Student: What is the target, and where does the binder sit?

Tutor: It is a Campylobacter protein with a cyclophilin-like fold, possibly just one domain of it. The site consists mainly of strands and nearby loops. Structures and outcomes here are all computed, with no lab measurement behind them.

Student: The target sequence is MEIFVTIKEQKLKAVLTENSRALALYKELEKGDIIINASDYGGFEKSGKLPSPLPRNDEQITMQPCDIILYSGQTFVLAYDTNSWSLTRLGKLDGIGKDELKSY

The starting binder, a 92-residue minibinder, is MEKRIIVNKVPLPPKEVRKEQEGIFKEVVERMGLGLEELRKVFRLANEHVEEVQRRIKEEYGIDIALEEARHYFIRLEGKLRRRLRRLEAEQ

In silico complex, binder last:
């Protein structure tokens, strides 16, 4: 499953995980574009609220740069550094490095 | 038909505002006397306090912040409380 993420006028491909949480996001996008107002947090992520909660399967994981993460069912996360927390993986951004993603 | 997420960047609130949000949450946690049930109550109250903090920041600083941005200031404290809750449950 592939989607596109636009940030700072850059259109990036994202490859979603083949699971029920990522499929739910993919189905929401069939209804139209999703707009997320995101801010930097902690020096490791940009994150903001999805319009509706998604199914979550939170596990203690270490997110990696360019991971797409769901926190607490409704917070959409673009990671640009590592952080270990109870999180759900959704997918990964392609075609961008962590320093460029951080600079946006 | 392309499937798109559009991410708009929102600036962080000023440092003083972020510190005040953390202080308010810490006070709530401390007043509740951090037992297992109180820790669970703190998780339930987090959204209510985030909305209160949003209103106070608008009034005091003239800054509009989204609820998710206000909530992000409490993510770190929430995680510490969740970890503490797990330890307390394991001791039983």
């Amino acid at each position: 499953m592939e989607i596109f993420v636009t940030i700072k006028e850059q259109k990036l491909k994202a490859v979603l995980t083949e699971n029920s949480r990522a499929l739910a996001l993919y189905k929401e996008l069939e209804k139209g574009d999703i707009i997320i107002n995101a801010s930097d947090y902690g020096g490791f992520e940009k994150s903001g609220k999805l319009p509706s909660p998604l199914p979550r399967n939170d596990e203690q994981i270490t997110m990696q740069p360019c991971d797409i993460i769901l926190y607490s069912g409704q917070t959409f996360v673009l990671a640009y550094d590592t952080n270990s927390w109870s999180l759900t993986r959704l997918g990964k951004l392609d075609g961008i490095g962590k320093d460029e993603l951080k600079s946006y | 038909m392309e499937k798109r997420i559009i991410v708009n960047k929102v600036p962080l609130p000023p440092k003083e505002v972020r510190k005040e949000q953390e202080g308010i949450f810490k006070e709530v946690v401390e007043r509740m006397g951090l037992g297992l049930e109180e820790l669970r109550k703190v998780f339930r109250l987090a959204n209510e306090h985030v909305e209160e903090v949003q209103r106070r920041i608008k009034e005091e600083y003239g800054i509009d912040i989204a609820l998710e941005e206000a909530r992000h200031y409490f993510i770190r404290l929430e995680g510490k409380l969740r970890r503490r809750l797990r330890r307390l449950e394991a001791e039983q």

How do they meet?

Tutor: The binder's first strand runs between two target strands, making backbone hydrogen bonds to F4 and T6 on one side and I34, I36 and A38 on the other. Its fourth helix touches the target's Y41 and Y71.

Student: What is the first trial, A46→Q/L67→I/E68→N, likely to do to binding?

Tutor: Likely enhance it greatly, and it becomes the baseline. None of the old residues holds a steady contact. Now the pose shifts: Q46, in the binder's third helix, lies against target W85, while in the fourth, I67 meets target Y71, and N68 hydrogen-bonds to target S47 and touches Y41 and T75. The helices seem better anchored, though no single change can take the credit.

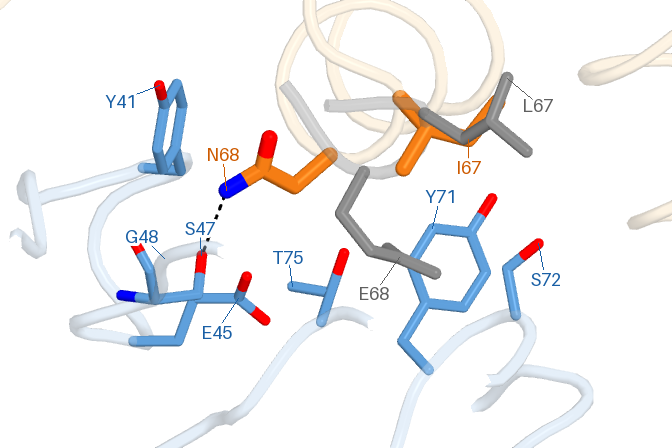
E68→N and L67→I near target S47, Y71 and T75, with the old binder overlaid on the new pose, old side chains gray, new ones orange and target residues blue. Dashes in these pictures mark polar contacts in a single prediction; the description keeps to bonds found in a majority of the models.

Student: Is K9→L tolerated without loss of affinity?

Tutor: Yes, with predicted affinity about unchanged, so the baseline stays. In the binder's strand, K9 forms a salt bridge with target D40 and a hydrogen bond to Y104's backbone, but sits near the like-charged K46. Leucine trades these for nonpolar contact with target I7, K46 and Y104, apparently an even exchange.

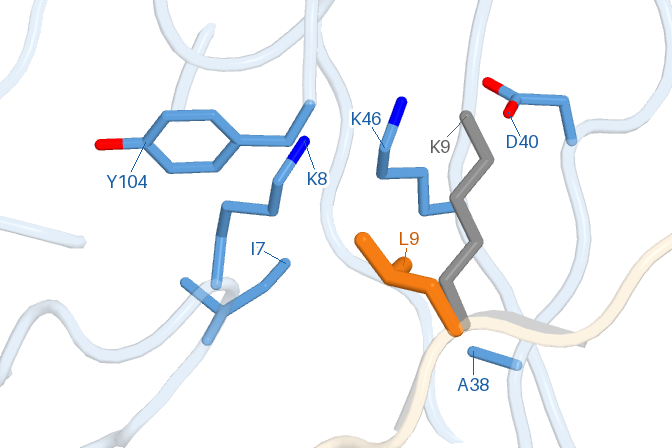
K9→L among target I7, D40, K46 and Y104.

Student: I'm thinking about A66→E. Is it worth it?

Tutor: Probably, yes. A gain in binding is predicted, and we carry it forward. This loop alanine has no steady contact, and glutamate only grazes target T75. Elsewhere, binder P11 gains a backbone hydrogen bond to target S39 and binder V50 reaches W85, while other contacts go. The benefit may be indirect.

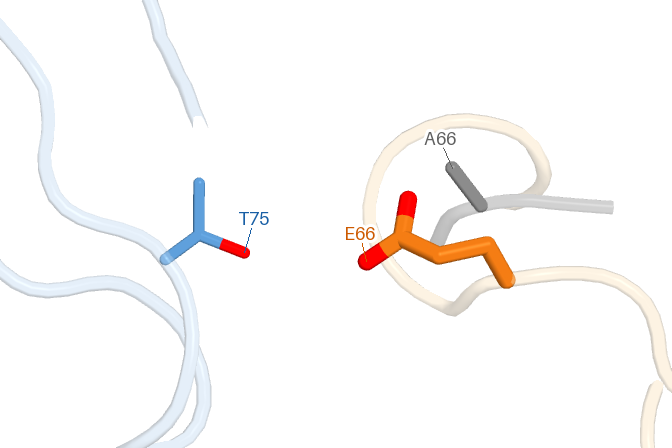
A66→E beside target T75.

Student: What affinity change is expected for N47→T/I67→V/E69→R?

Tutor: A large predicted decrease, so we drop it. Binder N47 hydrogen-bonds to target Y71, W85 and S86, I67 rests on Y71 and S72, and E69 hydrogen-bonds to Y41. The binder adopts another pose, in which none of the replacements keeps a steady contact. We can't tell which change matters most.

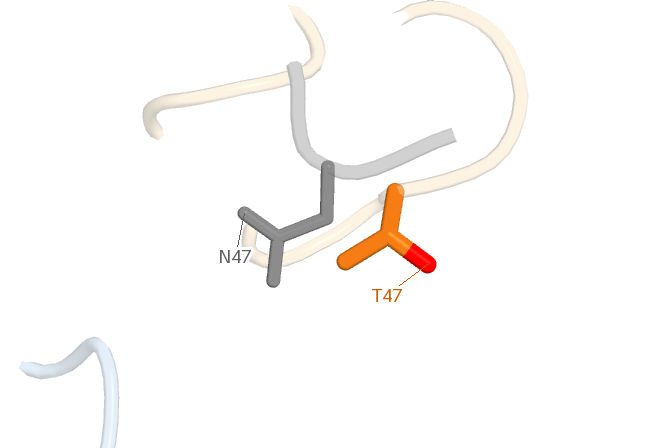
N47→T, with the old binder overlaid on the new pose and no target residue near enough to draw.

Student: What is K9→V likely to do to binding?

Tutor: Likely enhance it, and this is the new baseline. Valine gives up lysine's polar contacts and nestles against target I7, K46 and Y104, while binder I5 picks up target I36. Leucine has the same partners and also removes the charge, so those features alone don't explain the gain. Perhaps valine's compact, beta-branched shape suits the strand better.

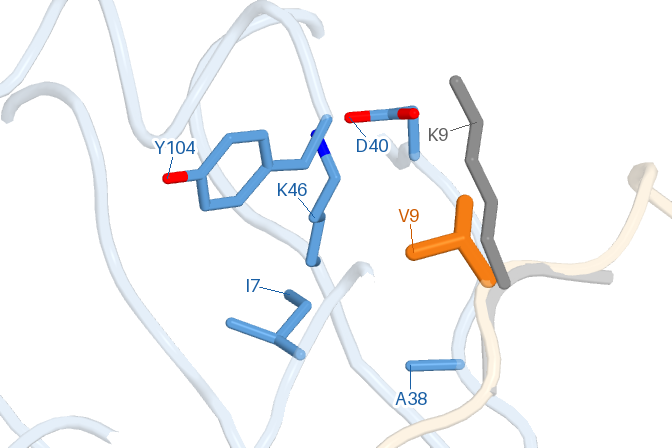
K9→V among target I7, D40, K46 and Y104.

Student: Is E2→D tolerated?

Tutor: No, predicted affinity falls sharply, and we keep glutamate. Near the binder's N-terminus, either acid touches target F4 and forms a salt bridge with K11. Farther away, binder Q46 and V50 lose target W85. The local contacts don't explain why a shorter side chain costs so much.

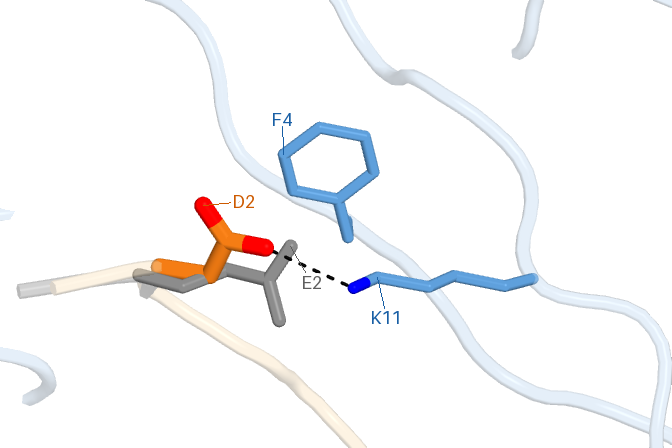
E2→D beside target F4 and K11.

Student: Would V10→E/Q46→P/N68→Q be worth making?

Tutor: Probably not; binding is predicted to fall steeply, so the baseline stands. In the loop after the binder's strand, E10 keeps valine's contacts with target N37, A38 and S39. But P46 loses target W85, and Q68 touches Y41 and T75 without asparagine's hydrogen bond to S47. Either loss could contribute, and new contacts from binder R44 and E48 don't appear to compensate.

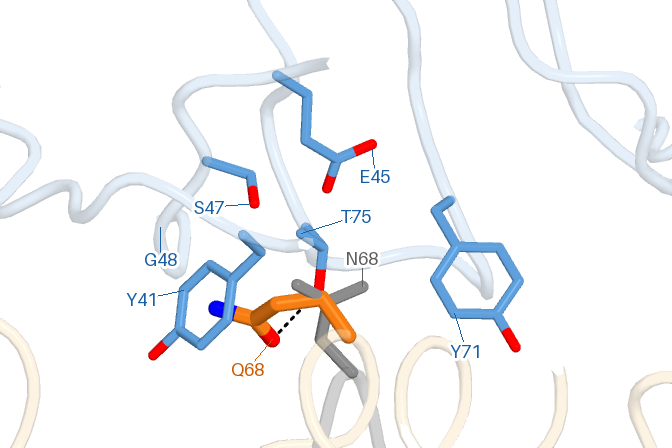
N68→Q near target Y41, S47 and T75.

Student: What is the expected affinity change for N47→E?

Tutor: A large decrease is predicted, so asparagine stays. From the binder's third helix, its amide hydrogen-bonds to target D58, Y71, W85 and S86's backbone. Glutamate merely brushes target K49 and Q74, the pose shifts, and binder P11 and L12 lose their hold. An amide both donates and accepts hydrogen bonds, whereas a carboxylate only accepts and may be repelled by D58.

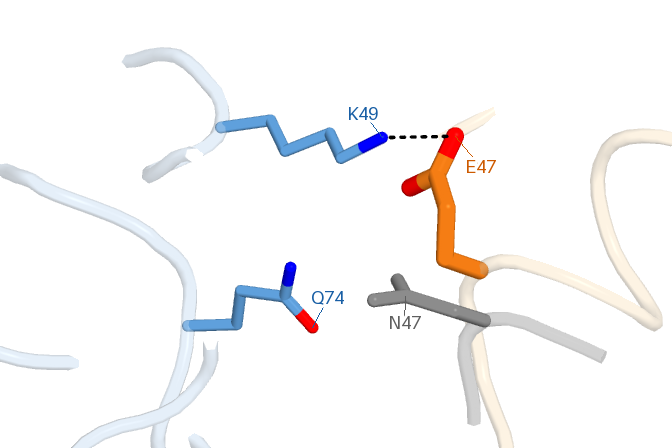
N47→E with target K49 and Q74, the old binder overlaid on the new pose.

Student: What might K3→L do to binding?

Tutor: Likely diminish it greatly, so it is set aside. In the binder's strand, K3 lies along target I3, Y26, L29 and E30, with its backbone paired to F4. Leucine turns up in a different pose, by target I7, K8, K46 and Y104, paired to A38. Lysine's long chain and charged tip may help keep the strand in register.

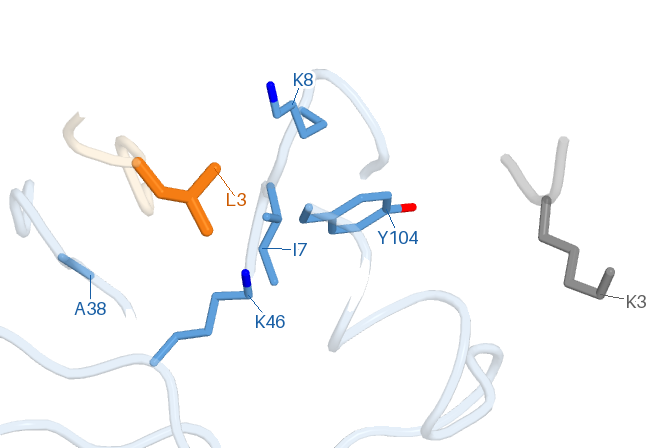
K3→L with target I7, K8, A38, K46 and Y104, the old binder overlaid on the new pose.

Student: Is Q46→P tolerated on its own?

Tutor: No, much of the predicted affinity is lost, and we retain glutamine. It rests on target W85, whereas proline only skims S72. Binder residues 10 to 12 also lose their contacts with target S39. Proline lacks a backbone NH and may distort the third helix. It could be enough to account for the earlier combination containing it.

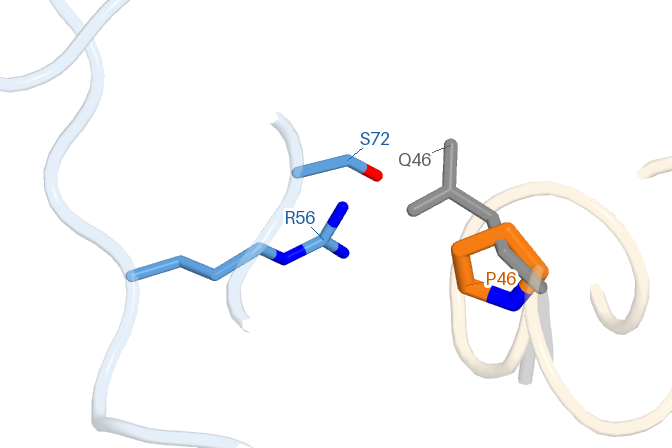
Q46→P with target R56 and S72, the old binder overlaid on the new pose.

Student: How about V10→A? Is that worthwhile?

Tutor: Not for binding; no real change is expected, and the baseline stays. Like valine, alanine touches target N37 and hydrogen-bonds to A38 and S39. Those bonds involve the backbone, which probably explains why a smaller side chain serves.

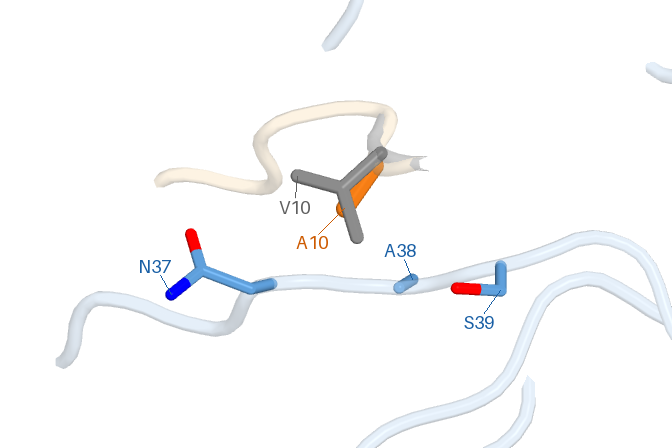
V10→A beside target N37, A38 and S39.

Student: What affinity change should I expect from E51→D?

Tutor: None to speak of in the prediction, so we stay with glutamate. Both acids reach from the binder's third helix to form a salt bridge with target R56, whose long, flexible side chain can plausibly adjust. Binder N47 loses target Y71 without evident cost.

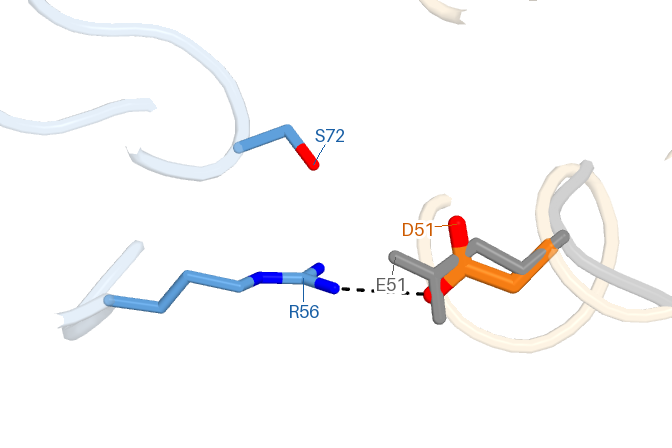
E51→D near target R56 and S72.

Student: What is N68→M likely to do to binding?

Tutor: Likely diminish it, so the baseline holds. Methionine keeps target T75 and adds Y41 and G48, but gives up the hydrogen bond to S47, and neighbouring binder I67 loses target S72. A small polar group seems to suit this spot better than extra nonpolar surface.

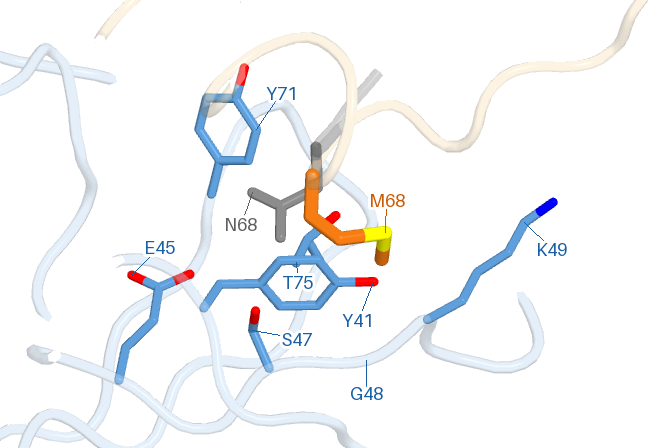
N68→M among target Y41, S47, G48 and T75.

Student: Is Q46→A/I67→L/N68→E tolerated?

Tutor: No, predicted affinity drops a long way, and we don't keep it. This restores the starting residues at these positions. A46 loses target W85, L67 loses Y71 and S72, and E68 only grazes Y41 instead of bonding to S47. The set still seems to matter with binder V9 and E66 present.

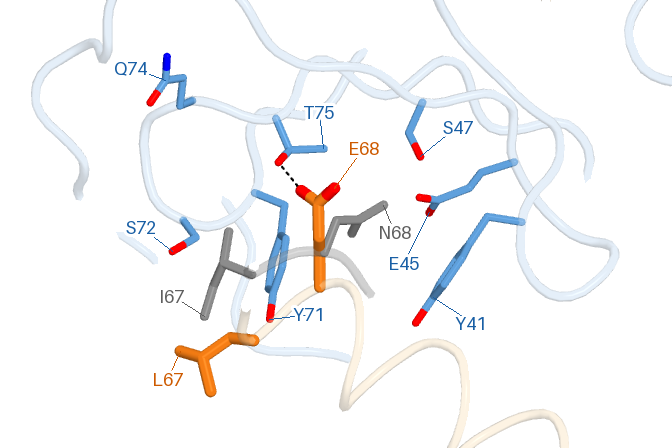
N68→E and I67→L near target Y41, S47, Y71 and S72.

Student: Is N8→M/I67→F/E69→H worth a try?

Tutor: Probably not; a large fall in binding is predicted, so the baseline remains. In the binder's strand, M8 keeps the backbone pairing but loses asparagine's hydrogen bond to target N37. As the pose shifts, F67 leaves target Y71 and S72 for K49, and H69 loses Y41. Both strand and helix give something up, so the cause can't be pinned down.

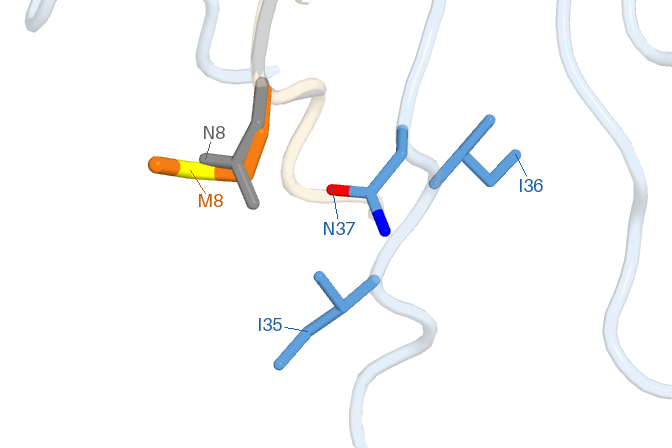
N8→M beside target I35, I36 and N37.

Student: What is the expected affinity change for V9→I/I67→L/N68→F?

Tutor: A predicted decrease, so it isn't adopted. I9 keeps valine's partners, and L67 holds target Y71 but loses S72. F68 spreads across target Y41, G48, K49 and T75 without the S47 hydrogen bond. That echoes methionine, though the accompanying changes may contribute too.

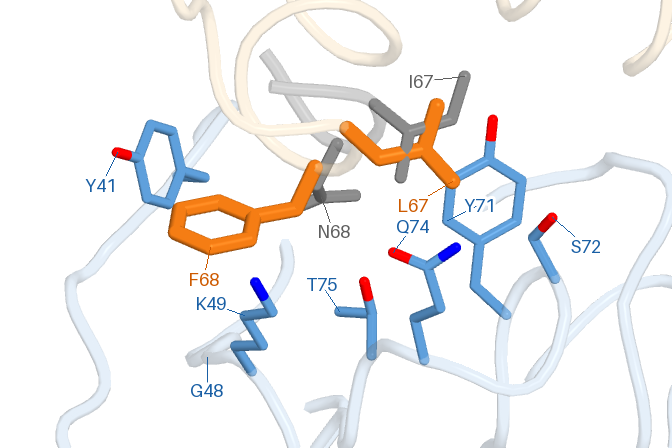
N68→F and I67→L near target Y41, K49, Y71 and T75.

Student: Which design comes out best overall?

Tutor: The one carrying K9→V/A46→Q/A66→E/L67→I/E68→N. It has a confidently modelled interface and is predicted to bind far better than the start.

Its sequence is MEKRIIVNVVPLPPKEVRKEQEGIFKEVVERMGLGLEELRKVFRLQNEHVEEVQRRIKEEYGIDIEINEARHYFIRLEGKLRRRLRRLEAEQ

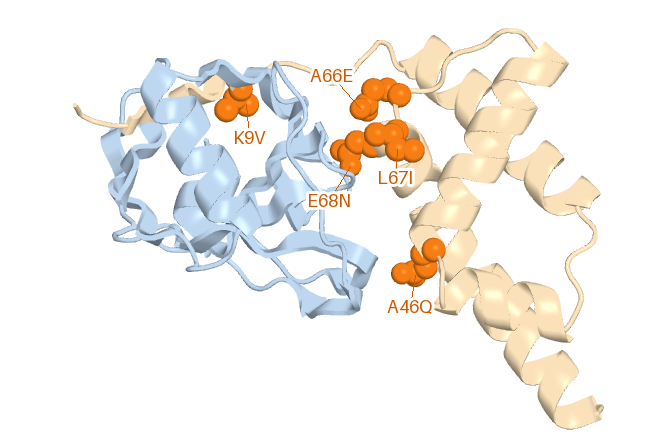
The final complex, with the target pale blue, the binder pale orange and side chains that differ from the start as orange spheres.

Student: So what does this target want from a binder?

Tutor: The predictions favor a strand paired between the target's own, backed by helices against its Y41, Y71 and W85. In and beside the binder's strand, they favor glutamate at 2, lysine at 3 and valine at 9. Binder I5 lies among hydrophobic target residues, though it is never varied here.

In the binder's helices, they favor hydrogen-bonding asparagines at 47 and 68, the latter facing target S47. Glutamine at 46 and isoleucine at 67 belong to a favored set, with their separate contributions unresolved. Glutamate at 66 helps, perhaps indirectly, while position 10 accepts alanine and 51 accepts either acid.

They disfavor aspartate at 2, leucine at 3, proline at 46, glutamate at 47 and nonpolar bulk at 68. Changes that move the helices off the target's aromatic residues also tend to lower predicted binding.